# Substitutions in a nanobody against thioredoxin reductase

The target was thioredoxin reductase (NADPH) from Bacillaceae, possibly a single domain of it: MIENIVTVYISDNCAYCDKLIKTLNNWGIVFEQRNVSLNRDYMKELQEVGIYGTPVTYIRSTGQYILGLQINVMKKALAIE

The starting nanobody, numbered sequentially rather than by an antibody scheme, was: EVQLVESGGGLVQAGGFLRLSCELRGSTLNNHAMAWFRQAPGKEREFVAGMANNLYYAEFVKGRFTISRDNAKSTVYLQMSSLKPEDTAIYFCARMKRRFRIHNEEYYDYWGRGTQVTVSS

Co-folded model of the target and the binder:
Amino acid sequence: MIENIVTVYISDNCAYCDKLIKTLNNWGIVFEQRNVSLNRDYMKELQEVGIYGTPVTYIRSTGQYILGLQINVMKKALAIE
Amino acid sequence: EVQLVESGGGLVQAGGFLRLSCELRGSTLNNHAMAWFRQAPGKEREFVAGMANNLYYAEFVKGRFTISRDNAKSTVYLQMSSLKPEDTAIYFCARMKRRFRIHNEEYYDYWGRGTQVTVSS
């Protein structure tokens, strides 16, 4: 039905999460937000791939998980100039 | 079937105000990303404003337009102020299927027929 290409895992009281969200918004990227503080299943999703922190950018089209605010990695993965 | 119906266009003087409405029929707004595009005569259609996890505005908007939604009425709005002759265009409402780049028309699966906005000097 609705296809989300980008999913961002965030937590409450997370300054890096806020900065990541602002960056993606500035790039015009529409994304699904999954707040691990509000739903423990989201944290389990990350842990299944060996990630124990936020923020995380998941790109469904490539299967790539990006932990933290890695601007250059994110630009390449999202085909941003 | 799914249908987008724009309304609220018209003739207005420069500096004026208009509120465009886009009613989604045959479905609910819920998680859908919605956007407004516009097309001036002889020009390509361009992104104006979008609403998803956040609000998105084209640079030319410069704070003059506000996108909003009313889920109970399945309606998206574009509040337009400080209108200029350059804003004259047909304004289209669209619904995104593939949620990715808000500016790219290829990710929108349903489009309204458009509503004309004409701004006179």

All structures and binding outcomes here were predicted from models of the complex, and none was measured.

Trial 1. A52V, in the binder's CDR2, gave a lower predicted affinity than the starting design. The alanine had rested against target V30, and with valine the nanobody could not be placed reliably. There may have been too little room for a branched side chain, though the model offered no new contacts to confirm this.

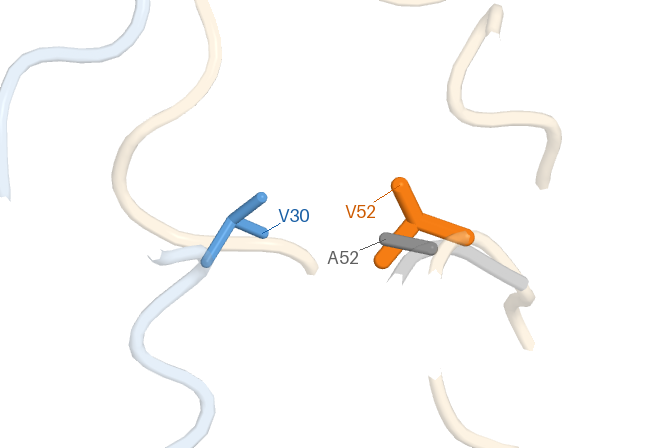
A52V beside target V30, with the old side chain in gray, the new one in orange and the target in blue. The close-ups each come from a single predicted structure, whose polar contacts are dashed; the text goes by what most predictions agree on, which may be fewer bonds.

Trial 2. F100L, in CDR3, made a poorer predicted binder than the start. The phenylalanine had lain against target I5, V6, I29 and L78, a hydrophobic patch assembled from loops, a strand and a helix. Leucine kept the backbone hydrogen bond with target V30 but reached only I5 of that patch, suggesting that it filled the site incompletely. Binder R98 and R101 picked up some packing, while R98 lost its salt bridge to target E3, and binder Y56 and R99 lost hydrogen bonds.

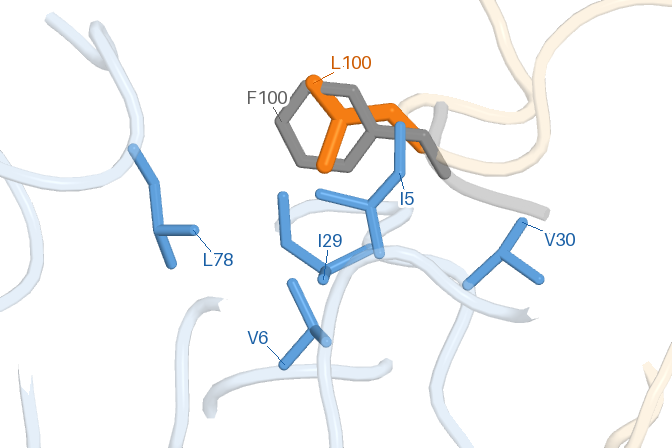
F100L with target I5, V6, I29, V30 and L78.

Trial 3. With I102T in CDR3, predicted affinity was far lower. The isoleucine had formed a backbone hydrogen bond with target G28 and packed against G28 and V30. The variant had no dependable binding mode. Threonine keeps the β-branch but is smaller and carries a hydroxyl, which probably suited this nonpolar surface poorly.

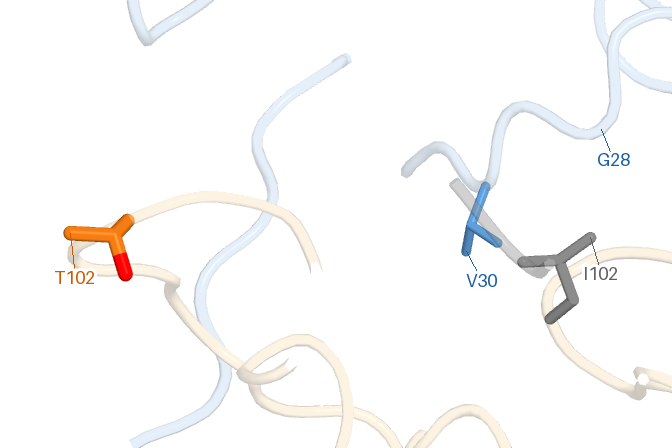
I102T, laid onto the earlier design's pose, with target G28 and V30.

Trial 4. F100V produced a much poorer predicted binder than the starting design. No convincing complex emerged. Valine is hydrophobic but short, and presumably could not span the patch from target I5 to L78 as the ring had.

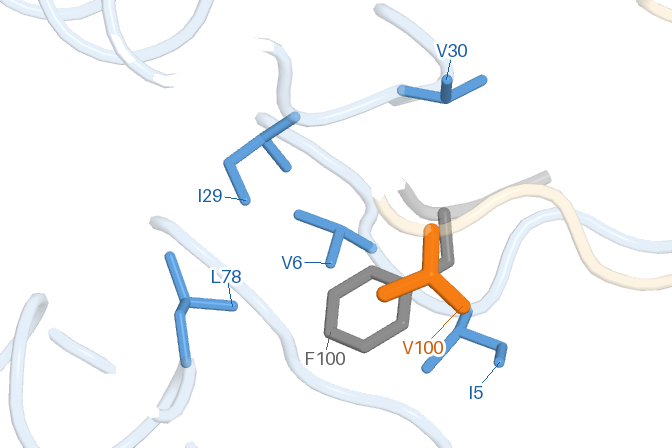
F100V among target I5, V6, I29, V30 and L78.

Trial 5. F100I also left predicted affinity far lower, and the nanobody's position was again uncertain. With leucine, valine and isoleucine all falling short, hydrophobicity alone seemed insufficient at position 100. The size and flat shape of the aromatic ring probably mattered too.

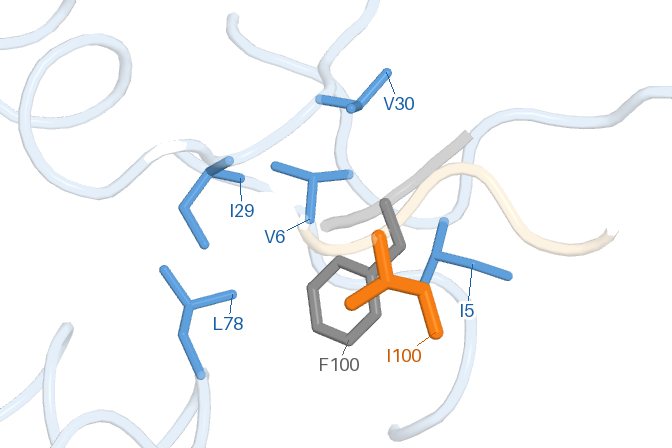
F100I with target I5, V6, I29, V30 and L78.

Trial 6. N53Y in CDR2, together with K97Y and F100R in CDR3, gave a far poorer predicted binder. Binder N53 had hydrogen-bonded to target N25 and the backbone of F31, and binder K97 had made a main-chain hydrogen bond with target E3. The variant could not be modelled on the target with confidence. Putting a charge into the hydrophobic site of F100 was a plausible cause, but the three substitutions were not separated.

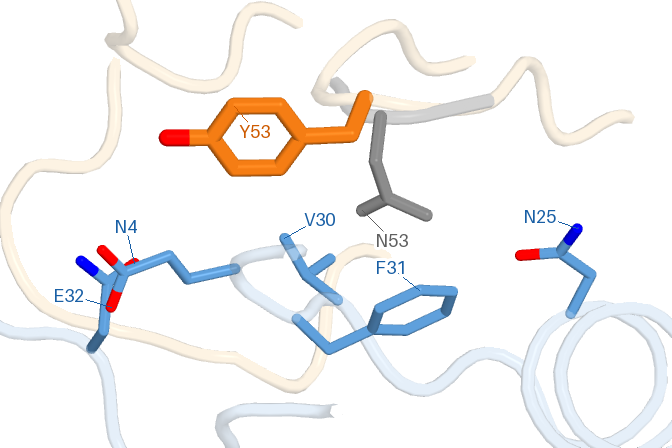
N53Y, superposed on the earlier design's pose, with target N4, N25, V30, F31 and E32.

Trial 7. N54L, in CDR2, gave a higher predicted affinity, and the variant replaced the start as the best design so far. Asparagine had touched only target N25, whereas leucine also reached I21, a helical turn away, and F31. Binder Y56 lost its hydrogen bond to target N25, and the backbone of binder L55 formed one instead. The gain most likely came from covering the nonpolar side chains of I21 and F31.

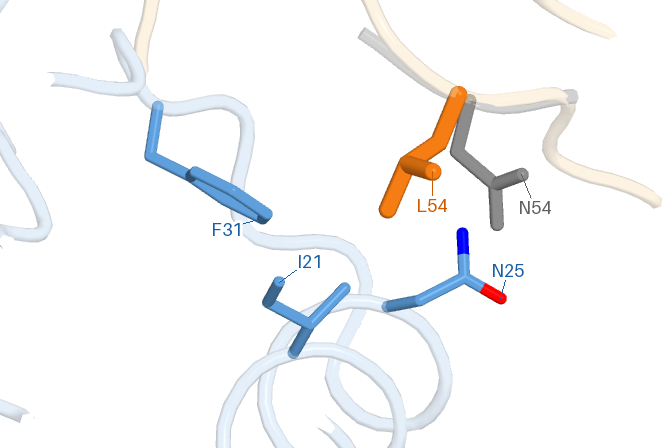
N54L with target I21, N25 and F31.

Trial 8. Y56G, made in CDR2 of the N54L design, was a much poorer predicted binder. The tyrosine had stretched across target N25, G28, I29 and V30 and hydrogen-bonded to the I29 backbone. Without it the model found no reliable arrangement. Glycine removed that broad contact surface and may also have loosened the local backbone.

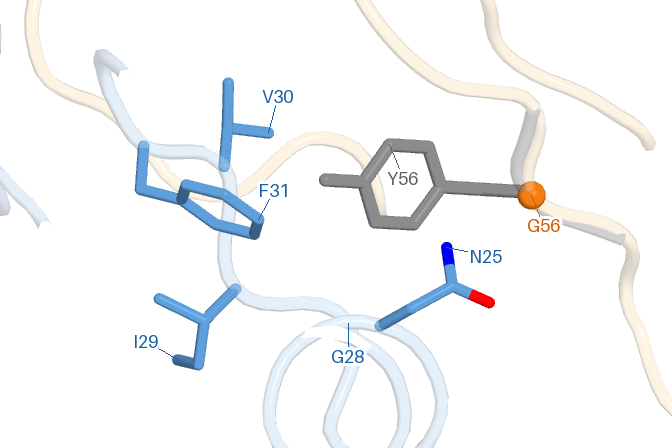
Y56G, laid onto the earlier design's pose, with target N25 and G28 to F31.

Trial 9. Predicted affinity was far lower with L55Y in CDR2. The leucine had engaged the target through a backbone hydrogen bond to N25, and the tyrosine made no consistent contact. Although binder A52 regained target V30, binder L54 lost target I21, and Y56 lost its packing against target I29 and V30. The larger side chain seemed to have shifted the loop at its neighbours' expense.

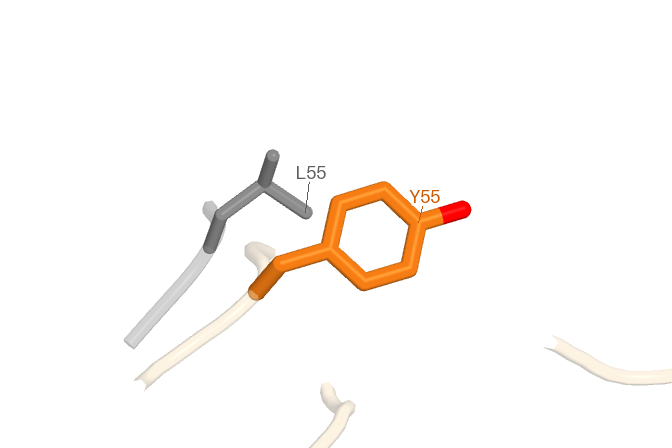
L55Y, with no target residue near enough to be drawn.

Trial 10. I102S made a far poorer predicted binder than the best design so far. The isoleucine's contacts with target G28 and V30 gave way to an ill-defined complex. Serine, like threonine, could in principle make the same backbone hydrogen bond, so both results pointed to a need for nonpolar bulk here.

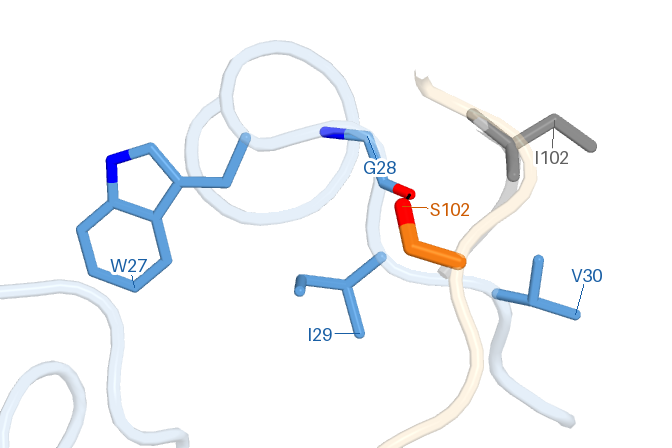
I102S with target W27, G28, I29 and V30.

Trial 11. F100L, this time alongside N54L, gave a much lower predicted affinity. Phenylalanine had still occupied its hydrophobic patch, and the leucine variant, unlike that of trial 2, had no trustworthy pose. The added CDR2 packing apparently could not make up for the missing ring.

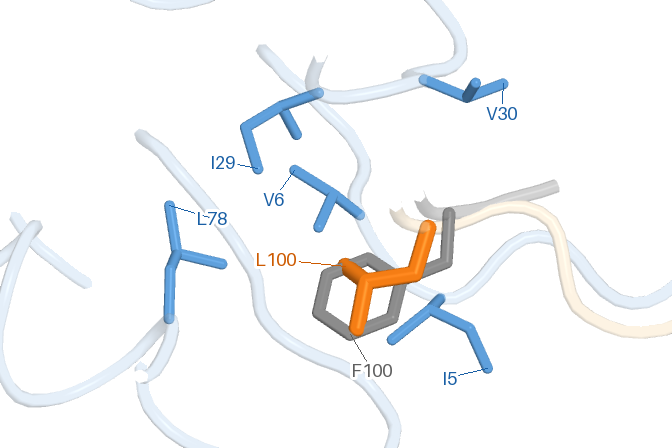
F100L shown with target I5, V6, I29, V30 and L78.

Trial 12. R99L, in CDR3, yielded a better predicted binder and was carried forward with N54L. Leucine kept the arginine's packing against target I2, N4 and V30 and its backbone hydrogen bond with I5. The hydrogen bonds to target N4 and the E3 backbone disappeared, while binder A52 came back against V30. A compact hydrophobic residue may have covered this partly nonpolar surface without the cost of desolvating and ordering an arginine.

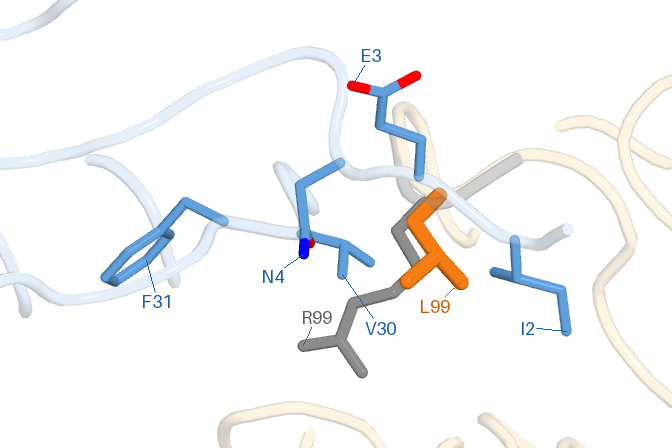
R99L with target I2, E3, N4, V30 and F31.

Trial 13. With Y56R, predicted affinity fell far below that of the best design so far. Arginine hydrogen-bonded to the backbone of target N25 and N26 but reproduced none of the tyrosine's packing. Binder L54 also lost target F31, and binder L55 lost its bond to N25. Taken with Y56G, this suggested that the ring's coverage of the target loop mattered, and that new polar contacts could not replace it.

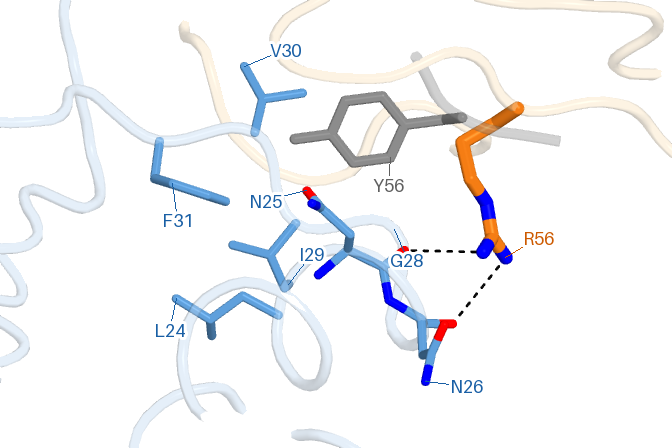
Y56R with target L24 to N26 and G28 to F31.

Trial 14. F100I, now in the design carrying N54L and R99L, was again a much poorer predicted binder. As in trial 5, the nanobody had no well-defined place on the target. The preference for phenylalanine over the I5, V6, I29 and L78 patch seemed to hold even with a leucine next door.

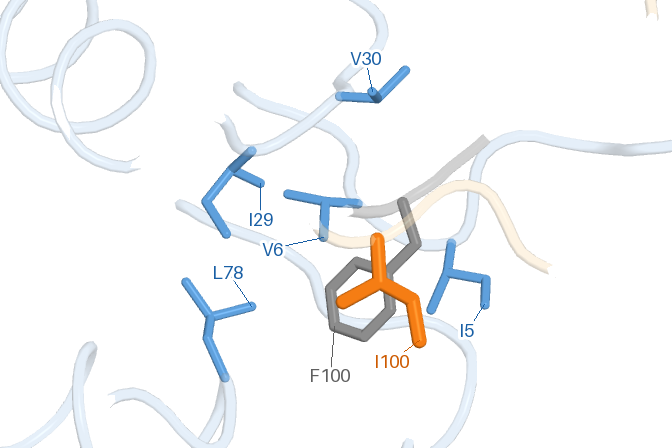
F100I beside target I5, V6, I29, V30 and L78.

Trial 15. The CDR3 substitutions L99R, R101G and H103Y together gave a far lower predicted affinity. Binder R101 had hydrogen-bonded to the backbone of target L78, and H103 had only grazed target W27 and G28. The variant's pose was too uncertain to read. L99R undid an earlier gain, and glycine at 101 may have cost both an anchor and loop rigidity, but the share of each substitution was unknown.

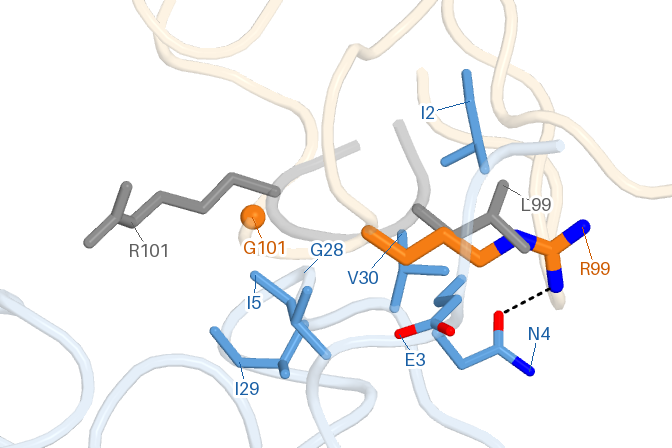
L99R and R101G with target I2 to I5 and G28 to V30.

Trial 16. N30G in CDR1, with R98V and H103Y in CDR3, made a better predicted binder, and all three entered the best design so far. Position 30 had no stable target contact before or after, and valine at 98 lay against target I5 as arginine had. Where histidine had merely brushed the surface, Y103 packed against target W27 and G28 and hydrogen-bonded to the N26 backbone. That was the clearest structural change, although no variant isolated its contribution. H103Y was at least tolerated here, which made it a less likely cause of the loss in trial 15.

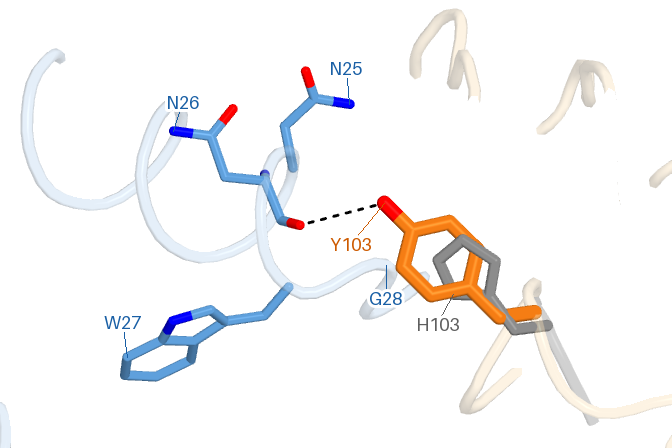
H103Y with target N25, N26, W27 and G28.

Trial 17. Predicted affinity was higher with N104D in CDR3, and the substitution was kept. Neither asparagine nor aspartate touched the target consistently. Nearby, contact with target I29 passed from binder F100 to R101. These contacts did not explain the gain, though the new negative charge might have influenced the loop's conformation.

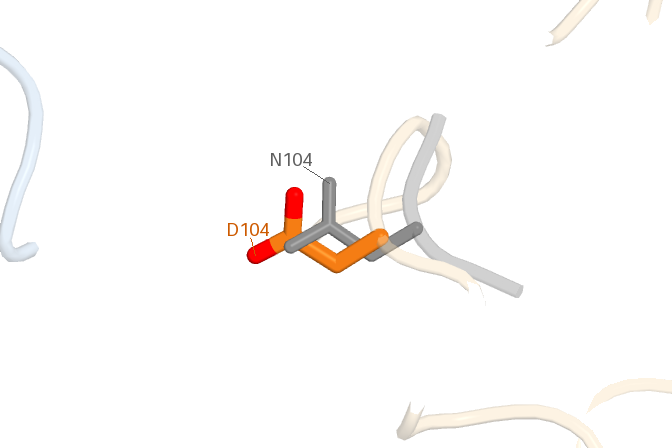
N104D, with no target residue close enough to show.

Trial 18. A52I gave a far poorer predicted binder than the best design so far. Despite its greater size, isoleucine only skimmed target V30, against which alanine had packed. Binder N53 lost its packing against target V30 and F31 and its hydrogen bond to the F31 backbone, while binder L99 gained a backbone bond with target E3. Read alongside A52V, this suggested that branched bulk at 52 pushed CDR2 away from the target.

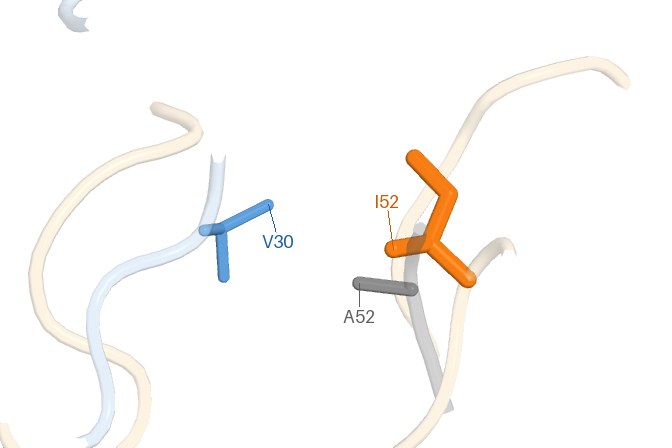
A52I beside target V30.

The best design overall came from trial 17. It carried N30G, N54L, R98V, R99L, H103Y and N104D, had a confidently modelled interface, and was a far better predicted binder than the start.

Its sequence was: EVQLVESGGGLVQAGGFLRLSCELRGSTLGNHAMAWFRQAPGKEREFVAGMANLLYYAEFVKGRFTISRDNAKSTVYLQMSSLKPEDTAIYFCARMKVLFRIYDEEYYDYWGRGTQVTVSS

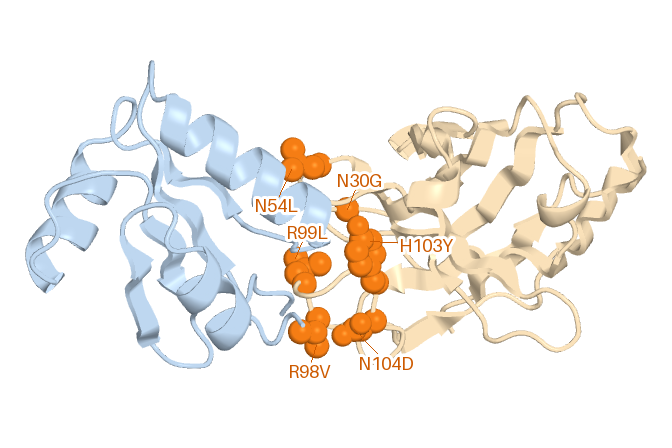
The whole final complex, with the target in pale blue, the binder in pale orange and the side chains that differ from the start as orange spheres.

The predictions favored a binder that gripped the target loop from G28 to F31 with both CDR2 and CDR3, combining backbone hydrogen bonds with nonpolar packing. In CDR3, the backbones of L99, F100 and I102 paired with target I5, V30 and G28, respectively. Their side chains mattered as well: leucine was preferred to arginine at 99, phenylalanine to every aliphatic residue tried at 100, and isoleucine to small polar residues at 102. Binder R101 reached the backbone of target L78 and A79, and Y103 extended the interface over target W27. Y103, V98 and G30 were favored only as a group, and D104 helped for no clear structural reason.

In CDR2, the models favored a small alanine at 52 against target V30, leaving N53 able to bond to the F31 backbone. They preferred leucine at 54 against target N25 and F31, leucine at 55 with its backbone bonded to N25, and tyrosine at 56 lying across the target loop. They argued against branched side chains at 52, tyrosine at 55, loss of the ring at 56 or 100, and serine or threonine at 102. Added hydrophobicity raised predicted affinity only where the side chain appeared to fit.